# Mutating a minibinder against a bacterial 3-hydroxyacyl-ACP dehydratase

Target sequence: MGVFEKAIVDRERIVELIPQRSPFIFVDSFYGEKGGEFCCGFTPNDRTLFTKMGYLYEAGIVENMAQSAAASTGWSCRERGESIPVGYIGAVSDFELYKLPVAGIEIKTFVRFCGEFGGISLVETESRQGDDLIAKGKLKIFINENSVK

Starting binder, 76 residues: MKGEYHTPFLGAVLFKNGEIIMAGLSDSIKKQYKEAFKEYLKENDFEDFKESMKGFKLSEEEVRKIFEALKKLVKQ

Predicted structure:
């Protein structure tokens, strides 16, 4: 079994890591962390917001990236015995689209946390569908002031 | 730590000072969000929105402020 092939948090439990609920959920599985990289999965369908003509469009990819970072943060905090932070906020920069993902096939999004200062976490993301590179993006995530640094 | 910086219902969308902000997104992507919000509001009322926001553990007053900001956004 390869790296990031078996989810450790599935669709039924992903809501333990993020505050979004239907129809605003854009992450449905978490695969864990290895080598400083986290992996989340999301399988869009034809009724998913931002899906048209069998493809998930840019806003849906952005949401998947933001919510993947949030799920990774939530899991990490819980593993350390800490509360999942309140008030997390995403801002996206340097978004680059290479290919629109096809609905019905899982998107895997890889998250790397590059640093945190002043309650802002800097995050790099990359999304793939199979061997296809879908998109890259950078996120600024606000951490609640009461969060551990 | 300010409630105005919470992401109201989407990961890349901020609620700040009574307004919805899509920081760092291109105009094309912002338009996709606005169109989706417009379509959402055709089929969903405040009670539907409140249910979708329950994971944020916000007061009903806070959720209503976000909902009103969403309605304002789609009208501009």
């Amino acid at each position: 079994m390869g790296v990031f092939e078996k989810a450790i948090v599935d669709r039924e439990r992903i809501v333990e890591l993020i505050p979004q609920r239907s129809p605003f959920i854009f992450v449905d599985s978490f695969y864990g962390e290895k080598g400083g990289e986290f992996c989340c999965g999301f399988t869009p369908n034809d009724r998913t917001l931002f899906t048209k003509m069998g493809y998930l469009y840019e806003a849906g990819i952005v949401e998947n990236m933001a919510q993947s970072a949030a799920a990774s943060t939530g899991w990490s905090c819980r593993e350390r015995g800490e509360s999942i932070p309140v008030g997390y906020i995403g801002a996206v920069s340097d978004f680059e689209l290479y290919k629109l993902p096809v609905a019905g096939i899982e998107i895997k999004t890889f998250v790397r946390f590059c640093g945190e200062f002043g309650g802002i976490s800097l995050v790099e993301t990359e999304s793939r569908q199979g061997d296809d590179l879908i998109a890259k993006g950078k996120l600024k995530i606000f951490i609640n002031e009461n969060s551990v640094k | 730590m300010k409630g105005e910086y919470h992401t109201p219902f989407l990961g890349a969308v901020l609620f700040k000072n009574g307004e919805i902000i899509m920081a760092g997104l291109s105009d094309s992507i912002k338009k996709q969000y606005k169109e989706a919000f417009k379509e959402y509001l055709k089929e969903n009322d405040f009670e539907d929105f409140k249910e979708s926001m329950k994971g944020f553990k916000l007061s009903e007053e806070e959720v209503r402020k976000i909902f009103e900001a969403l309605k304002k956004l789609v009208k501009q």

The site on this dehydratase combines a loop patch (P19 to F24, with L49 and F50), a helical stretch carrying E58, A59, V62 and E63, and a strand running from Y88 to S93. The binder meets it with its first strand, its loops and two helices.

All structures here are computed, and every statement about binding is a prediction from a modelled interface, not a measurement. Mutations always refer to the binder. Each variant is compared with the template, the best design so far, which is initially the starting binder.

## 1. F9Y+L14Y

F9Y+L14Y is predicted to be tolerated, with no real gain. Loop residue 9 loosens its packing on target F24, while Y14, on strand 2, reaches target Y88. These changes may offset each other, and the template stays.

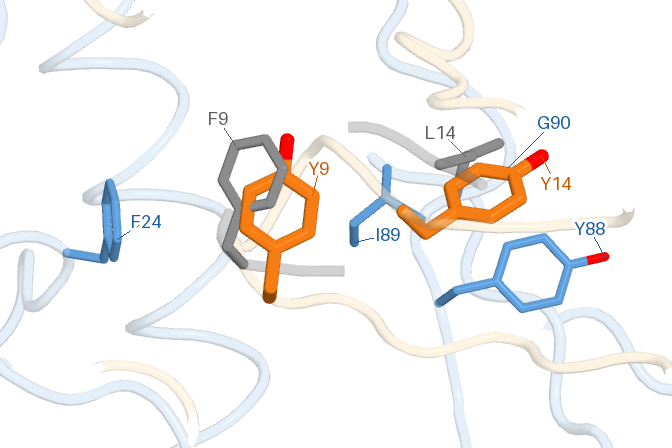
F9Y and L14Y near target F24, Y88 and I89, with old side chains gray, new ones orange and target residues blue. The close-ups each come from a single predicted structure, whose polar contacts are dashed; the description keeps to bonds found in a majority of the models.

## 2. A12V+A23K

With A12V+A23K, the modelled interface is about as good as before. Loop residue 12 exchanges a backbone hydrogen bond to target E63 for hydrophobic packing on target V62, I89 and V92. K23, like the alanine, only grazes the target strand. Neither mutation is kept.

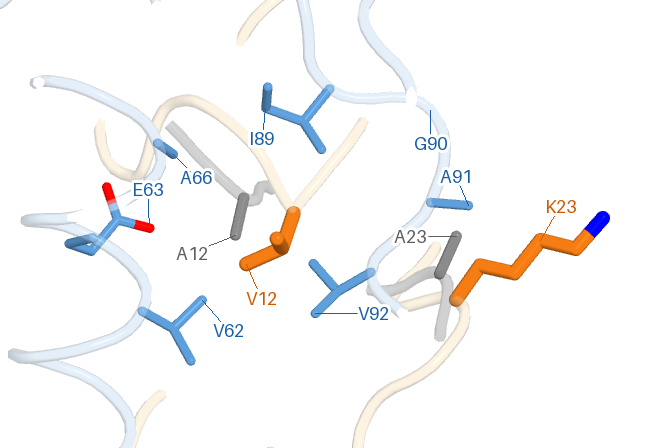
A12V and A23K beside target V62, E63, I89 and V92.

## 3. Y5H+S52R

Y5H+S52R is expected to leave affinity essentially unchanged. On helix 2, R52 retains the contact with target F24, adds target P23 and hydrogen-bonds to the backbone of target S22. H5 loses a marginal contact on strand 1. The arginine fits, but the pair earns no place in the template.

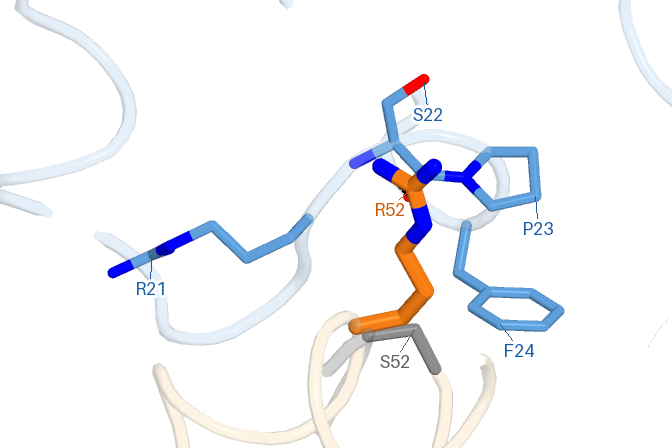
S52R beside target S22, P23 and F24.

## 4. Y5Q+Y40E

The prediction for Y5Q+Y40E is neutral. On helix 1, Y40 packs on target P23 and F24, whereas E40 lies against target L49; Q5 remains peripheral. Binder F9 also leaves target F24, but binder P8 gains target V86 and Y88, perhaps compensating. The template is unchanged.

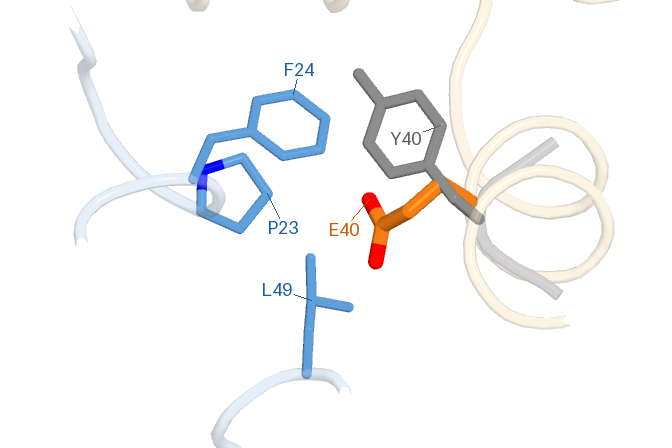
Y40E with target P23, F24 and L49.

## 5. T7I+V13M

T7I+V13M is predicted to be tolerated and is not adopted. Both strand positions hardly touch the target beforehand and make no steady contact afterwards, so the extra hydrophobic bulk finds no partner there.

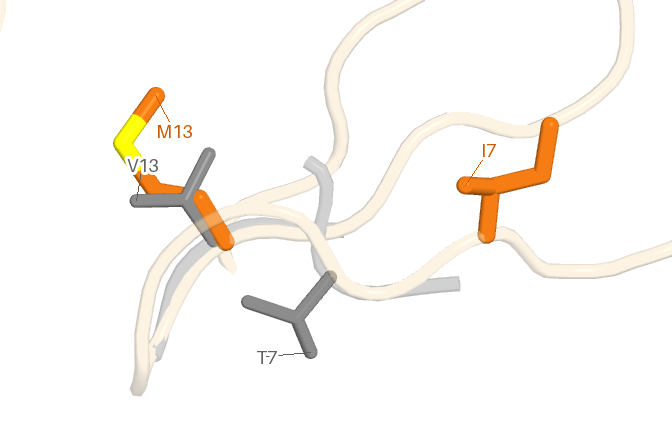
T7I and V13M, with the old binder overlaid on the new pose and no target residue close enough to draw.

## 6. Y33N+G55Y

The modelled interface deteriorates with Y33N+G55Y. From helix 1, Y33 packs on target F50, A59 and E63 and hydrogen-bonds to that glutamate. The shorter asparagine gives up nearly all of this, and binder A12 loses its bond to target E63 too. Y55, on helix 2, gains packing on target P19 and R21, but either mutation could contribute to the decline.

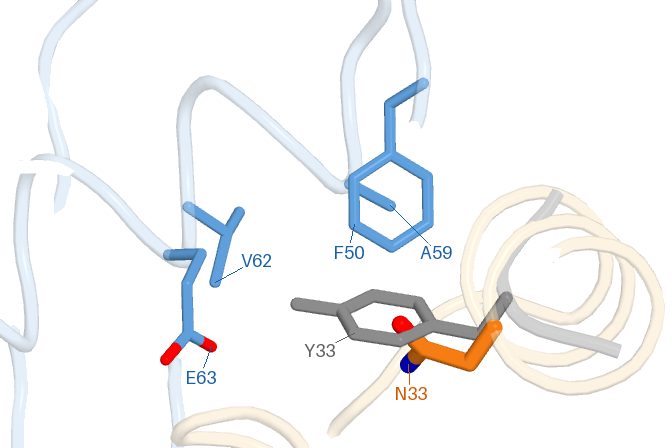
Y33N facing target F50, A59 and E63.

## 7. V13F+Q32I

V13F+Q32I is expected to reduce affinity sharply. Q32, on helix 1, hydrogen-bonds to target E58 and to the backbone of target E58 and A59. Isoleucine packs in the same place but has no polar group to make those bonds. F13 makes no steady contact, so the lost amide is the likelier cause, although phenylalanine could disturb the binder itself.

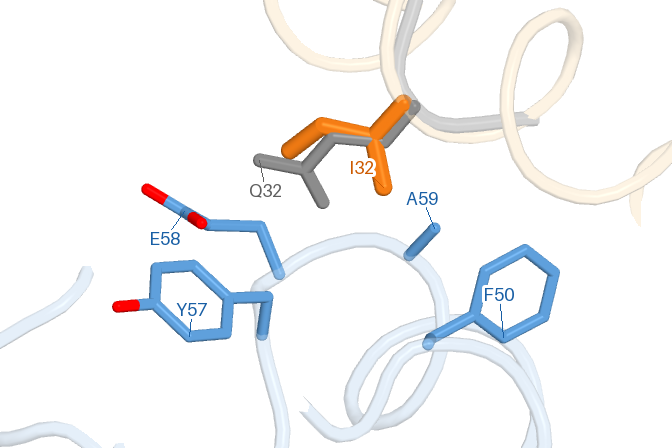
Q32I against target E58 and A59.

## 8. H6F+T7F

H6F+T7F makes little difference to predicted binding. On strand 1, residue 6 gives up packing on target V86 and only brushes target Y88, while F7 has no steady partner. Neither phenylalanine finds a pocket, and the template stands.

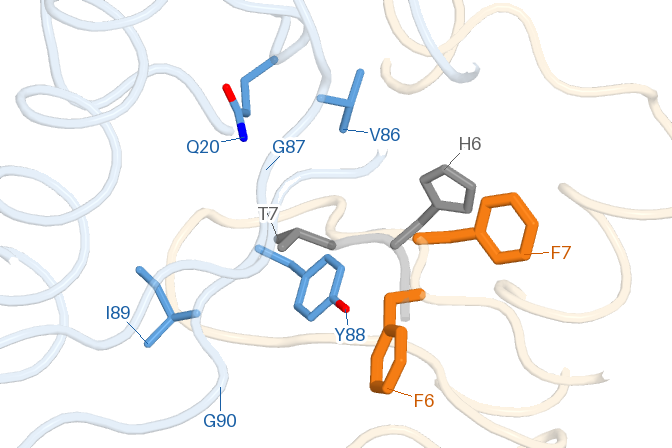
H6F and T7F near target V86, Y88 and I89.

## 9. L10I+Y33R

L10I+Y33R is predicted to be tolerated, without displacing the template. R33 keeps the packing on target F50 and replaces tyrosine's hydrogen bond to target E63 with a salt bridge. The pose shifts: loop residue 10 leaves target F24 and F26 for A66, Q67, Y88 and I89, and its backbone bonds to target E63 in place of binder G11 and A12. Position 33 may accept arginine because, unlike asparagine, it reaches the carboxylate.

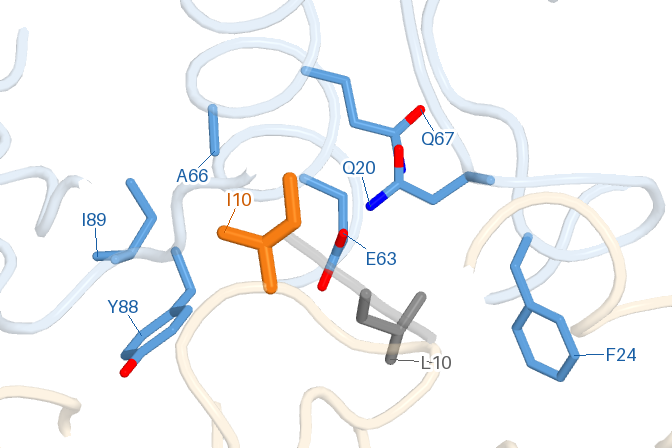
L10I among target F24, E63, A66, Y88 and I89.

## 10. I29E+S52E

I29E+S52E is predicted to be severely damaging, and the model can no longer place the binder reliably. In the template, I29 on helix 1 packs on target E58, A59 and F95, and S52 on target F24. A glutamate at 29 would bring negative charge into a largely nonpolar contact beside another acid. That is a plausible cause, but E52 may share the blame.

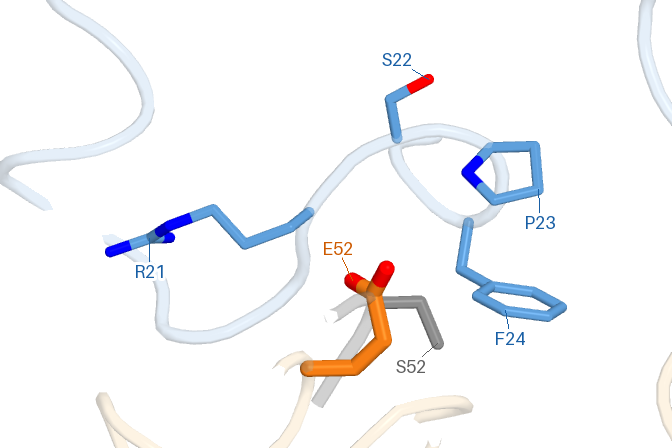
S52E with target R21, S22, P23 and F24.

## 11. A36K+G55Y

Affinity is expected to fall with A36K+G55Y. On helix 1, K36 still touches target F50, and Y55 again packs on target P19 and R21, while binder Y40 loses target P23. The contacts do not clearly explain the decline. Both variants containing G55Y fare worse, which casts suspicion on it without isolating it.

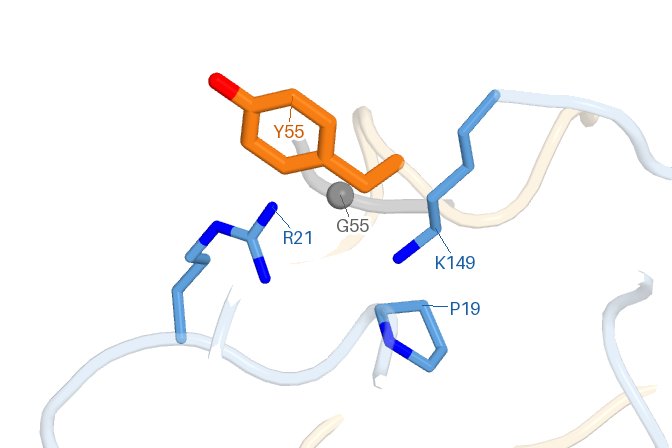
G55Y beside target P19 and R21.

## 12. Q32L+Y33D

With Q32L+Y33D, the modelled interface deteriorates badly. L32 loses glutamine's hydrogen bonds, and D33 retains only target F50, bringing an acid to a position that had bonded to target E63. The pose shifts, and binder residues 10 to 12 also lose their hold on that glutamate. Stripping hydrogen bonds from both helix positions at once probably explains the size of the loss.

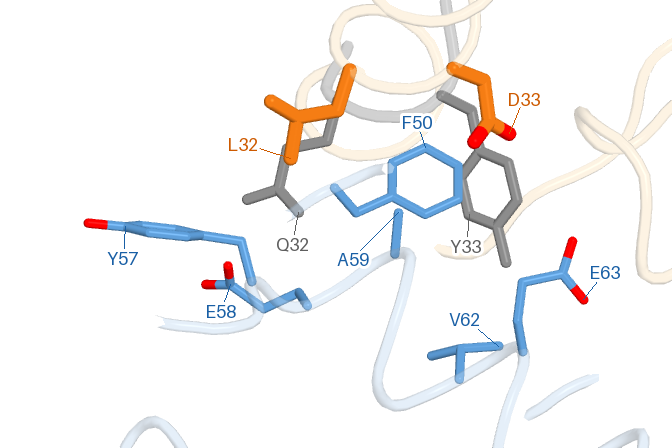
Q32L and Y33D opposite target F50, E58, A59 and E63.

## 13. G24S+Y40E

G24S+Y40E is predicted to be strongly damaging. Neither new residue contacts the target steadily, and in the shifted pose binder L25 and I29 lose target V92 and F95, respectively. Since Y40E is tolerated in variant 4, suspicion falls on G24S or the combination. The binder loop may need glycine's flexibility or small size.

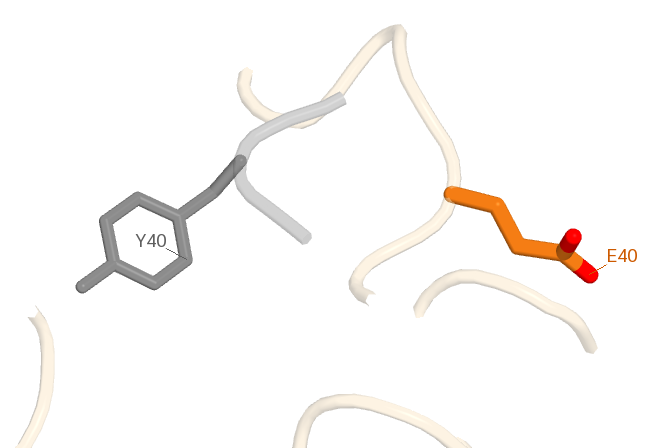
Y40E, with the old binder overlaid on the new pose and no target residue near enough to show.

## 14. A12N+A36V

A12N+A36V is predicted to be advantageous and becomes the template. Residue 12 gives up its backbone bond to target E63, instead packing on target A91 and hydrogen-bonding to the backbone of target V92. V36 extends alanine's contact with target F50 to L49. The pose shifts, bringing binder H6 onto target I89, P8 onto target F24 and F9 onto target F50. An amide suits an exposed strand backbone and valine suits a hydrophobic patch, so either could help.

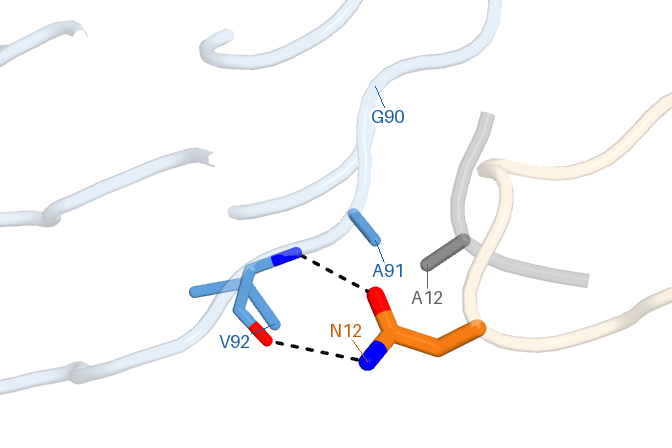
A12N beside target G90, A91 and V92, with the old binder overlaid on the new pose.

## 15. L10G+A23P

The modelled interface improves with L10G+A23P, and both mutations are carried forward. G10 surrenders leucine's packing on target V62, E63 and V92 and its backbone bond to E63, while binder P23 only skims target A91 and V92. The gains lie nearby: binder N12 now packs on target V62 and hydrogen-bonds to target E63, and binder L14 meets target I89. Glycine may make room for N12, or proline may stiffen its own loop.

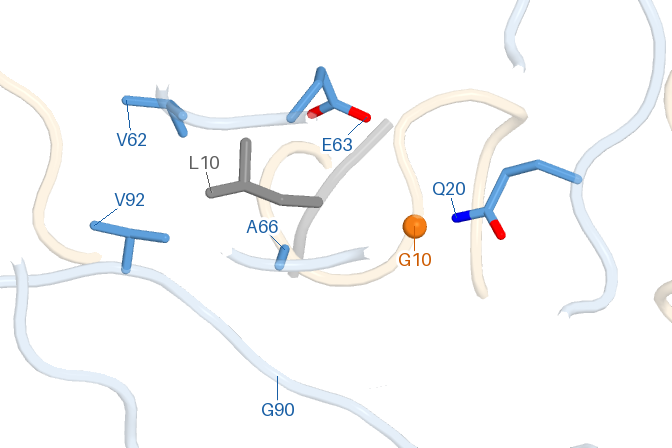
L10G near target Q20, V62, E63 and V92.

## 16. F9H+N12Q

F9H+N12Q is expected to reduce affinity markedly. H9 keeps target F24 but loses target F50 and E63. Q12, one methylene longer than asparagine, packs on target V62 and I89 but bonds to neither target E63 nor the V92 backbone. Binder residues 4 to 6 lose contacts as well. This pose seems to depend on a close fit at one or both mutated positions.

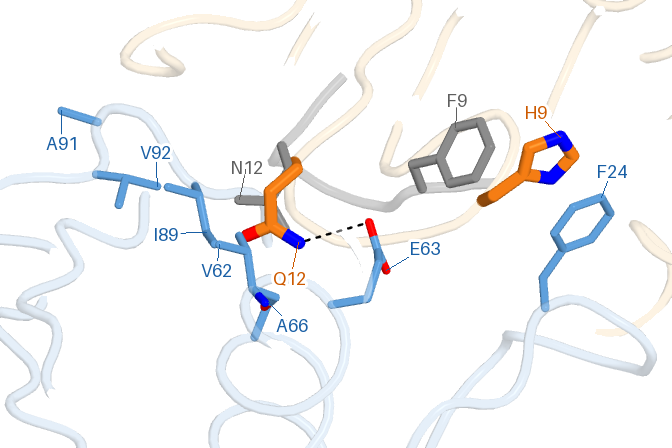
F9H and N12Q with target F24, V62, E63, I89 and V92.

## 17. K2Q+L14W

K2Q+L14W is predicted to be tolerated but brings no advantage, so it is not retained. W14 spreads from target I89 onto A91 and F142, while Q2 has no steady contact. Binder G10 and G11 gain backbone bonds to target E63, but binder Y5 and H6 lose contacts, possibly cancelling the benefit.

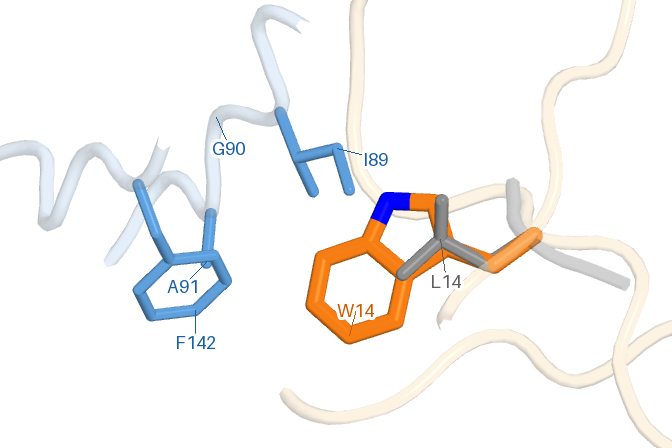
L14W against target I89, A91 and F142.

## The resulting design and what the target favors

The best design is variant 15, which carries L10G+A12N+A23P+A36V and has a confidently predicted interface.

Final sequence: MKGEYHTPFGGNVLFKNGEIIMPGLSDSIKKQYKEVFKEYLKENDFEDFKESMKGFKLSEEEVRKIFEALKKLVKQ

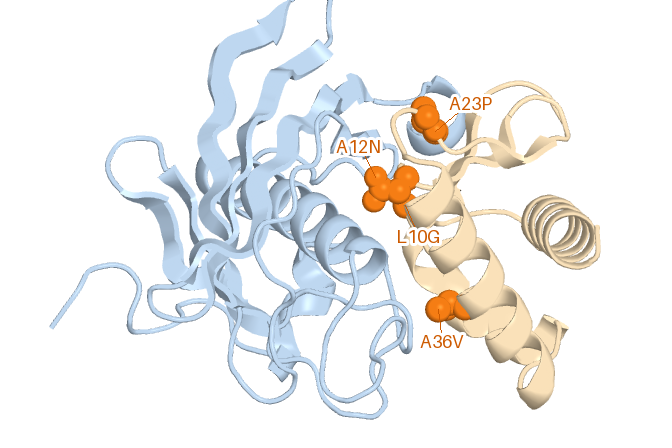
The final complex, with the target pale blue, the binder pale orange and side chains that differ from the start as orange spheres.

The predictions favor well-placed hydrogen bonds around target E58 and E63. On the binder, that means glutamine at 32, a long donor at 33 (tyrosine, or arginine in the earlier template), and asparagine at 12 to link target E63 with the V92 backbone.

They also favor nonpolar packing around these bonds: binder F9 on target F24 and F50, I29 on target A59 and F95, V36 on target L49 and F50, and L14 on target I89. Binder H6 lies along the target strand, while Y40, S52 and F56 cover the loop from target P19 to F24, although 6, 40 and 52 each accept a substitution. Glycine at 10 and proline at 23 appear to help indirectly.

Because the mutations come in pairs, the warnings are inferences. The predictions argue against aliphatic residues at 32, short polar or acidic ones at 33, glutamate at 29, replacing G24 or G55, and combining histidine at 9 with glutamine at 12. Extra bulk at 7 or 14 brings no predicted benefit.